# A helical minibinder for an actinomycete polyketide cyclase family protein

The target is an actinomycete protein, or possibly one domain of it, from the polyketide cyclase / dehydrase and lipid transport family.

Target sequence: MAKSYASAVVAATAERVWQVVRDFNGLPGWHPAIASSVIEDNRPSAEVGCVRYLTMRDGGSVRERLTVLDDLDKSYTYEMLEGPFPVRGYLATVRVFAITETDQAFVEWYAHYDAEGADEPDLDKTFSAGVFATGLTGLSRSMNG

The starting binder has 63 residues: QSVEEEYLKNLANILFRHWPKNEEEKKEFRKEFDKLLDKEEYKKAYELMMKVKKKIKELEKKQ

Co-folded model of the target and the binder:
């Protein structure tokens, strides 16, 4: 069982940030690595069980199923159905917390997955830095730019 | 380098660990991959990686 993680402070309220990130189909609007997203079978993007089909800027594709959307906890969880990396049981979460002192947001993005041990360092670099940290930087810029 | 280039380099490092098993063949695949990245042919580099992934999956099915 491996874990990848990134977090960031975003200079916007937790509610404002949550309204952006809770849109499961909205990733291209703030994540610089994502070219497009469509929800398969024309399902609502907030419907648990829906699948987003992501096209990456390199031409690759990823399919991910929304498994939990919790507006009270400001979190959603999804699983990877298909993708280029050799992982199993990939389950990821985005969480938004209010920083009460500053009224800013603290955002976490992390995943747990199984992989061959020799692959774990490169997978962690890819997910933690390439996907999660890159995405949170894009989110922060989209909220303040 | 670019977000695409870093992503693809990481993918290649992972997949080339598993196939090709022959070191000379691996060097040839790595050389072609690096050449595609130098030309910024990212879609073609990704497609090469998917061919490698397919071979890895075929080896897994044999045992």
């Amino acid at each position: 069982m491996a874990k990848s993680y990134a977090s960031a402070v975003v200079a916007a309220t937790a509610e404002r940030v949550w309204q952006v990130v809770r849109d499961f189909n909205g990733l291209p609007g703030w994540h610089p690595a994502i070219a497009s997203s469509v929800i398969e079978d024309n399902r609502p993007s907030a419907e648990v069980g829906c699948v987003r089909y992501l096209t990456m800027r390199d031409g690759g594709s990823v399919r991910e199923r929304l498994t939990v959307l919790d507006d009270l906890d400001k979190s959603y969880t999804y699983e990877m159905l298909e993708g280029p990396f050799p992982v199993r049981g990939y389950l990821a979460t985005v969480r938004v917390f209010a920083i009460t002192e500053t009224d800013q947001a603290f955002v976490e993005w992390y995943a747990h997955y199984d992989a061959e041990g020799a692959d774990e360092p490169d997978l962690d670099k890819t997910f933690s830095a390439g996907v999660f940290a890159t995405g949170l930087t894009g989110l922060s810029r989209s909220m303040n730019g | 380098q670019s977000v695409e280039e870093e992503y693809l380099k990481n993918l290649a490092n992972i997949l080339f660990r598993h196939w090709p098993k022959n070191e000379e063949e691996k060097k040839e695949f790595r050389k072609e991959f690096d050449k595609l990245l130098d030309k910024e042919e990212y879609k073609k580099a990704y497609e090469l990686m998917m061919k490698v992934k397919k071979k890895i999956k075929e080896l897994e099915k044999k045992q």

The site includes a stretch of the target from M56 to S61, a loop from G83 to P86, and a helical region containing A118, D119, D122 and L123. The binder meets it with its first and third helices. All structures and effects described here are the expectations of a structure prediction model, and real binding may differ. Each variant is made from the best design so far, the incumbent, and compared with it.

1. The swap R17→Y is predicted to be very damaging. In the starting design, the binder's R17 forms salt bridges with the target's D119 and D122, and lies against A118 while hydrogen bonding to its backbone. With tyrosine, the binder cannot be placed reliably. A neutral ring probably cannot replace a flexible, positively charged side chain among these carboxylates. The starting design remains the incumbent.

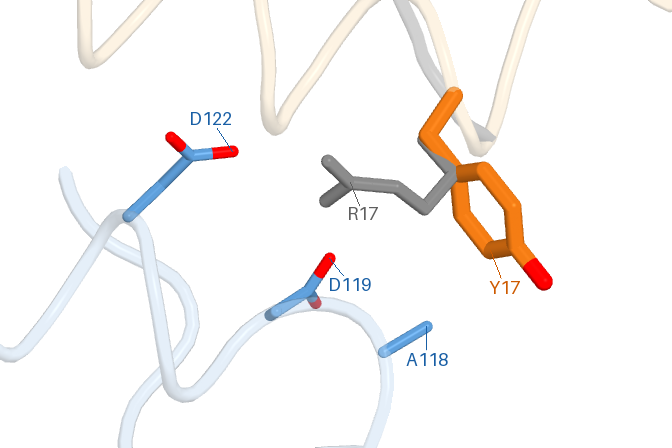
R17→Y is overlaid on the earlier pose near A118, D119 and D122, with the old side chain gray, the new one orange and target residues blue. Dashes in these pictures mark polar contacts in a single prediction; a bond that most other predictions lack is treated as absent in the text.

2. With I14→Q, predicted affinity falls sharply. The binder's I14 sits between the target's loop, at F85 and P86, and its helix, at D119, D122 and L123. The glutamine variant has no dependable pose. Despite the nearby aspartates, this spot seems to call for a hydrocarbon side chain, since an amide is costly to bury without hydrogen bonding partners. The swap is dropped.

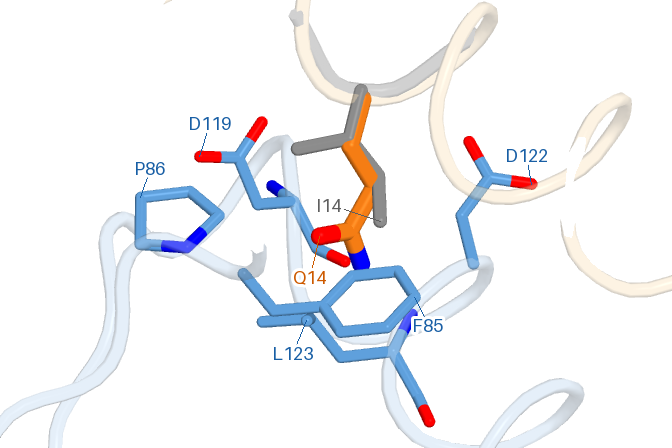
I14→Q is overlaid on the earlier pose beside target residues F85, P86, D119, D122 and L123.

3. The variant L11→Y + Y46→M ranks far lower. In the incumbent, L11 on the first helix rests against the target's P84 and F85, while Y46 on the third helix covers G60 and P84. The variant's placement is uncertain. Tyrosine may crowd the loop, or methionine may be a poor substitute for a flat ring, but the effects cannot be separated. Neither swap is kept.

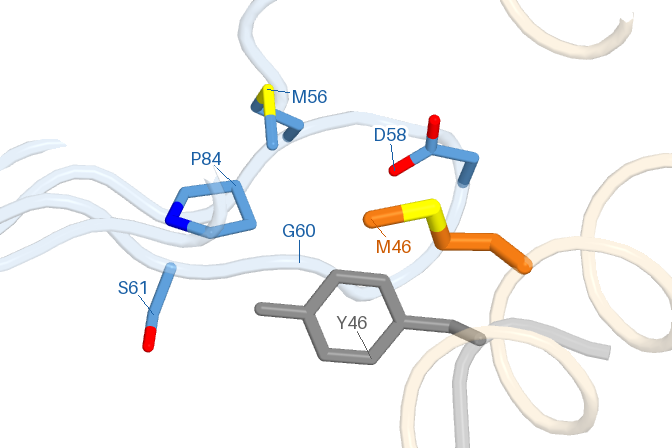
Y46→M is shown with target residues M56, D58, G60, S61 and P84.

4. R17→N is expected to hurt badly. Asparagine makes no consistent contact with the target, so the salt bridges to D119 and D122 and the backbone hydrogen bond to A118 are gone. Both asparagine and tyrosine can donate hydrogen bonds, which suggests that the position also depends on arginine's charge and reach. R17 stays.

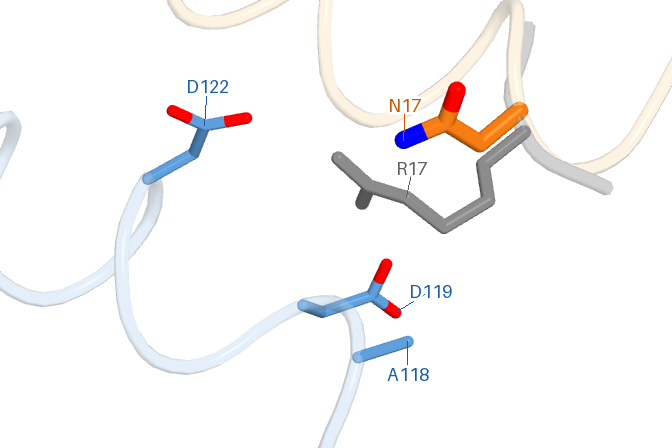
R17→N is shown with target residues A118, D119 and D122.

5. Predicted affinity rises with Y7→L. The binder's Y7 lies against the target's M56, F85 and T126. Leucine gives up those contacts and meets G130, while the binder's Y46 gains a contact with G59. Glycine leaves the target's helical backbone exposed, and a smaller aliphatic group may settle against it and let the binder seat better. This variant becomes the incumbent.

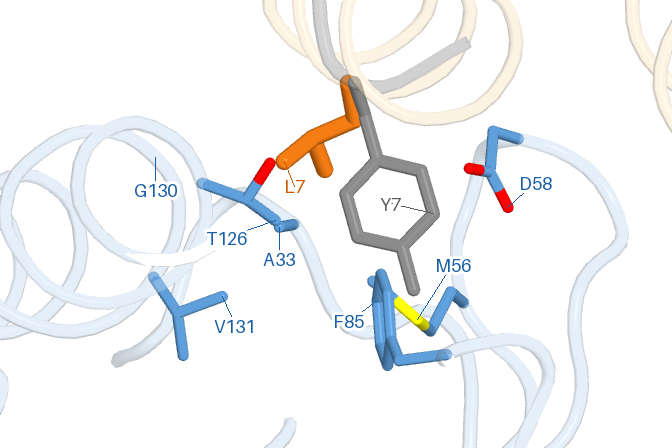
Y7→L is shown among target residues including M56, F85, T126 and G130.

6. L8→D + L15→V is predicted to be very harmful. The incumbent's L8 leans on the target's D58, whereas L15 only grazes P84 and P86. No reliable pose emerges for the variant. Aspartate would bring a negative charge up to D58, and valine is less favorable in a helix than leucine, so either swap could contribute. Both are discarded.

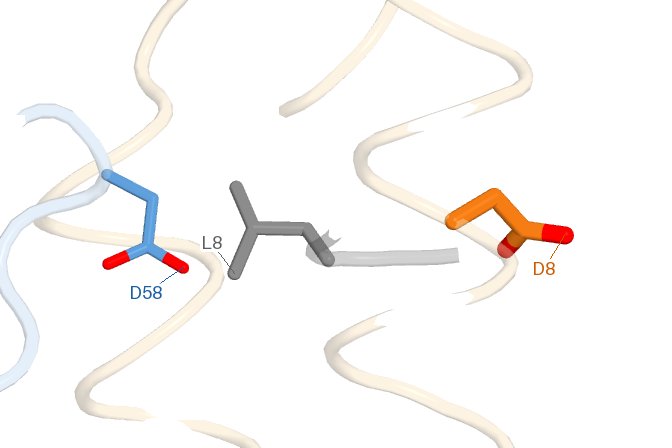
L8→D is overlaid on the earlier pose next to the target's D58.

7. The swap I14→E ranks far below the incumbent. Isoleucine here touches the target's P86, D119, D122 and L123, and with glutamate the binding mode becomes uncertain. As with glutamine, the likely problem is a polar group in a spot suited to a nonpolar one, now with added repulsion from the aspartates. I14 is retained.

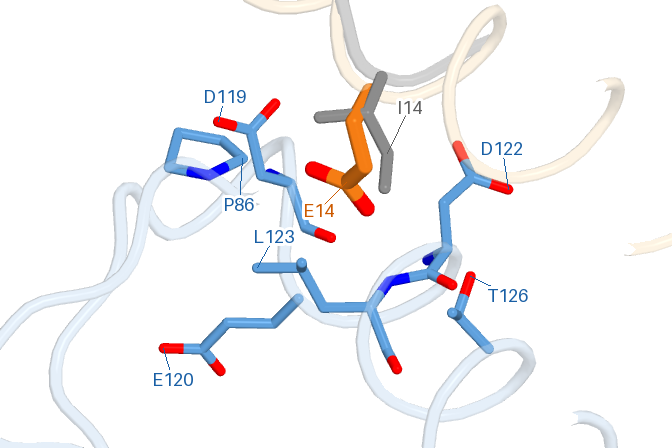
I14→E is overlaid on the earlier pose near target residues including P86, D119, D122 and L123.

8. For L11→M + Y46→F, predicted affinity falls steeply. Both new residues keep the old partners: M11 meets the target's P84 and F85, and F46 meets G59, G60 and P84. The losses lie farther along the third helix, where the binder's M50 and K53 leave P84 and K53 loses its hydrogen bond to the G83 backbone. Even conservative swaps may shift this helix against the loop, though it is unclear which is responsible. The incumbent stands.

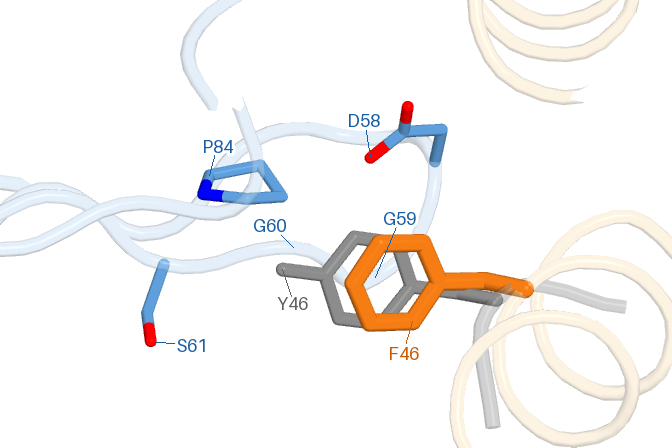
Y46→F is shown with target residues D58, G59, G60, S61 and P84.

9. L8→V is expected to hurt a great deal. Where leucine sits firmly against the target's D58, valine hardly reaches it, and the binder's K53 also loses contact with P84. Valine is nonpolar too, so the result points to leucine's length and shape, and perhaps its preference for helices. The swap is set aside.

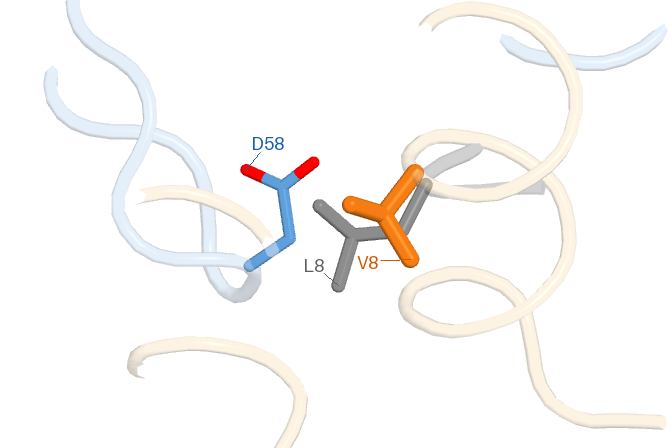
L8→V is shown beside the target's D58.

10. On its own, L8→D is predicted to be severely damaging. Leucine's contact with the target's D58 gives way to a complex with no well-defined pose, plausibly because a short, like-charged side chain replaces a nonpolar cover. This swap is enough to account for the result of variant 6, leaving the effect of L15→V unknown. L8 stays.

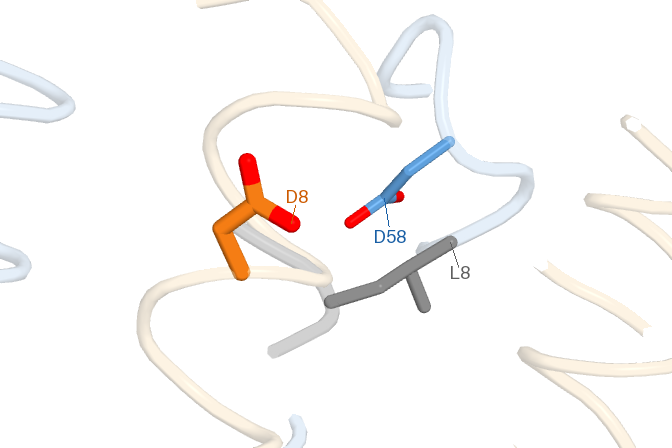
L8→D is laid onto the earlier design's pose, with the target's D58 drawn.

11. E4→Q + L8→Y ranks much lower. The incumbent's E4 lies along the target's R57 and D58, one helical turn from L8. With both changed, the binder cannot be positioned with confidence. Tyrosine may be too bulky beside D58, and glutamine gives up any attraction to R57, but neither is tested alone. The incumbent is unchanged.

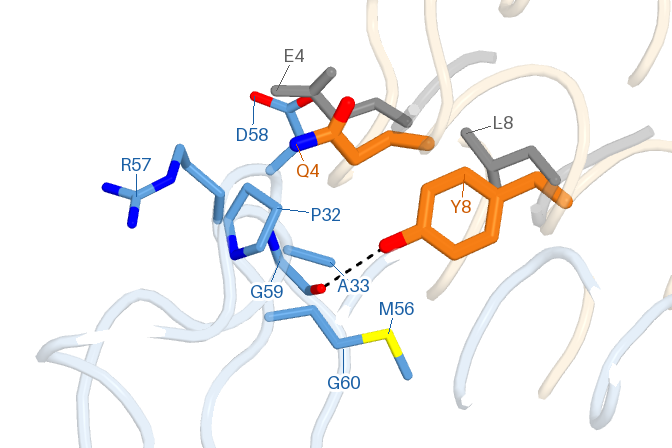
E4→Q + L8→Y is shown near target residues including M56, R57, D58 and G59.

12. Predicted affinity falls with E6→V + I14→L. The binder's position 6 has no lasting target contact before or after. L14 keeps isoleucine's partners, P86, D119, D122 and L123, but the binder's R17 loses its hydrogen bond to the A118 backbone. The loss is milder than with polar residues at 14, consistent with a nonpolar preference. Different branching may nudge R17, although valine at 6 could also weaken the helix. Neither swap is carried forward.

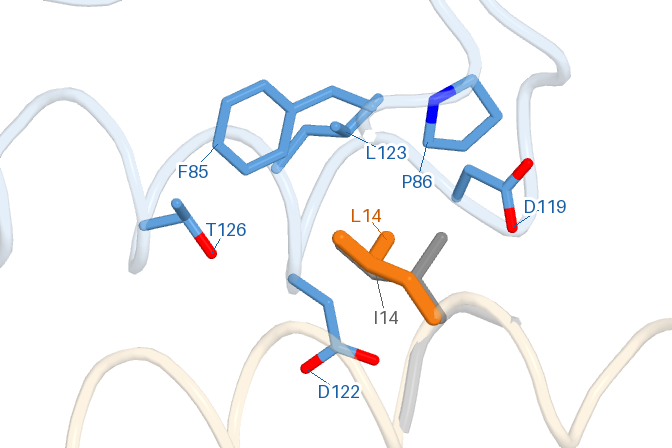
I14→L is shown with target residues F85, P86, D119, D122, L123 and T126.

13. N10→G + E47→K is predicted to be advantageous. The binder's N10 rests on the target's K125, whereas G10 only brushes T126. Position 47 makes no regular contact in either form, and the binder's V3 gains one with P32. The contacts do not fully explain the gain. Removing a side chain may let the first helix settle closer, or the added positive charge may suit an acidic site, and neither swap can be credited alone. Both join L7 in the new incumbent.

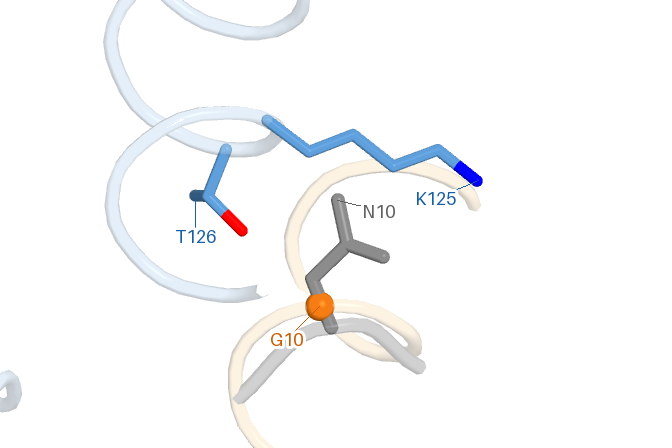
N10→G is shown with target residues K125 and T126.

14. The variant L8→F + K53→R is predicted to be strongly harmful. F8 still meets the target's D58, but R53 trades lysine's hold on G83 and P84 for a hydrogen bond to the F85 backbone and contact with P86. The binder's H18 gains a contact with E116, and Y46 a hydrogen bond to the S61 backbone. However, its V3 leaves P32, A33 and T134, and its E4 comes close to the like charge of D58. The larger side chains appear to shift the binder at a cost the new contacts do not repay. Both swaps are dropped.

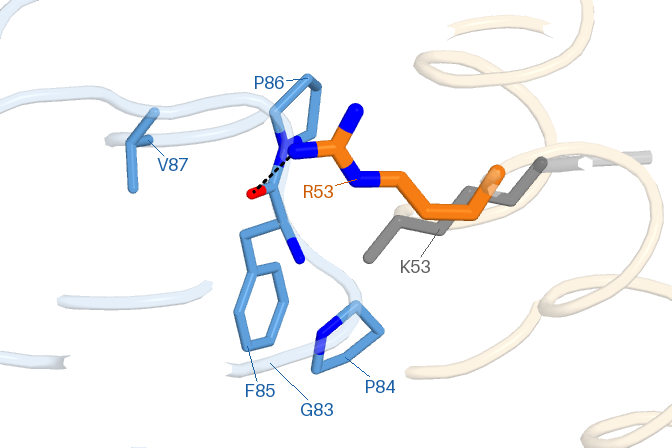
K53→R is shown beside the target's residues G83 to V87.

15. K43→E is expected to hurt. The binder's K43 lies against the target's G59, while glutamate only skims D58 and G59, and the binder's K53 loses contact with P84. A negative charge near D58 probably loosens the seating of the third helix. K43 is kept.

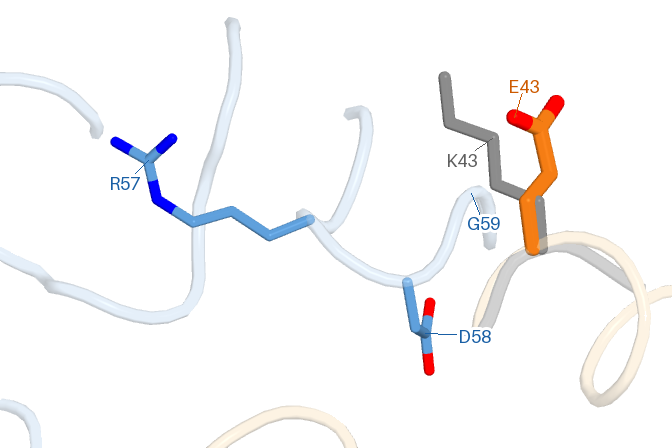
K43→E is shown with target residues R57, D58 and G59.

16. With L11→F + Y46→L, predicted affinity falls heavily. The incumbent's L11 meets the target's P84 and F85, and its Y46 spans D58, G59, G60 and P84. The variant has no trustworthy pose. Moving the aromatic ring from one position to the other may overfill one spot and underfill the other. Because these positions are always changed together, their separate tolerances remain unknown. The incumbent holds.

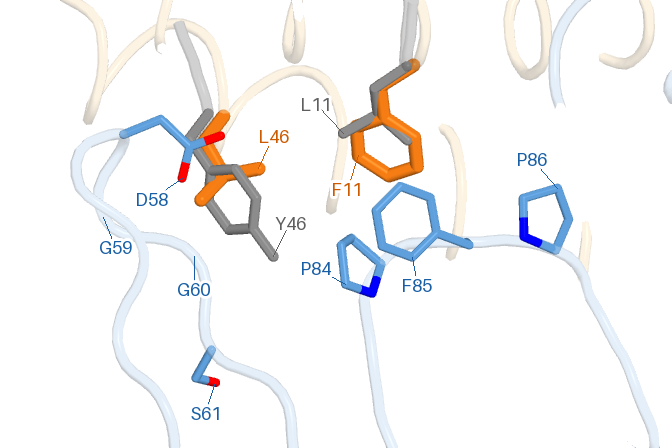
L11→F + Y46→L is shown with the target's D58 to S61 and P84 to P86.

The best design is variant 13, which carries Y7→L + N10→G + E47→K. It ranks far above the starting design, and its interface is predicted with confidence.

Final sequence: QSVEEELLKGLANILFRHWPKNEEEKKEFRKEFDKLLDKEEYKKAYKLMMKVKKKIKELEKKQ

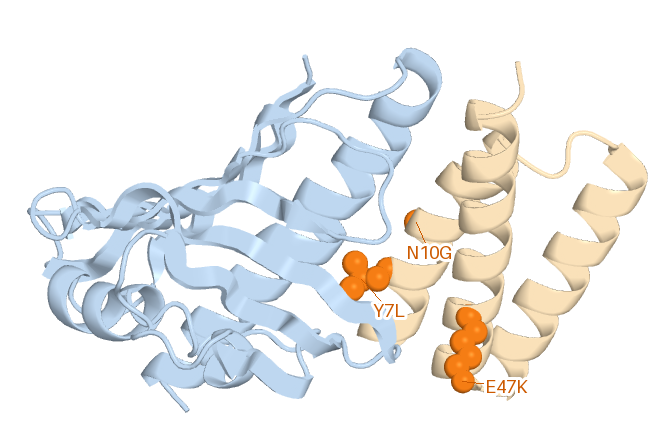
The whole final complex is shown with the target pale blue, the binder pale orange and the side chains that differ from the start as orange spheres.

The predictions favor a binder whose first helix presents well-fitted aliphatic side chains: leucine at 8 against the target's D58, leucine at 11 against P84 and F85, and isoleucine at 14 between P86 and L123. At 7, they prefer leucine, facing G130, to tyrosine. They favor arginine at 17 to pair with D119 and D122, and the final model adds a hydrogen bond from H18 to D119. On the third helix, they support lysine at 43 beside G59, tyrosine at 46 over the glycines and P84, and M50 and K53 against the G83–P84 loop, although 46 and 53 are changed only in combination and 50 not at all. Glycine at 10 and lysine at 47 are favored as a pair.

The predictions argue against acidic residues at 8, 14 and 43, near the target's aspartates, and against a polar side chain at 14, a shorter one at 8 or a neutral one at 17. Every variant with an aromatic ring at 8 or 11 also ranks far lower, though always with a second swap present.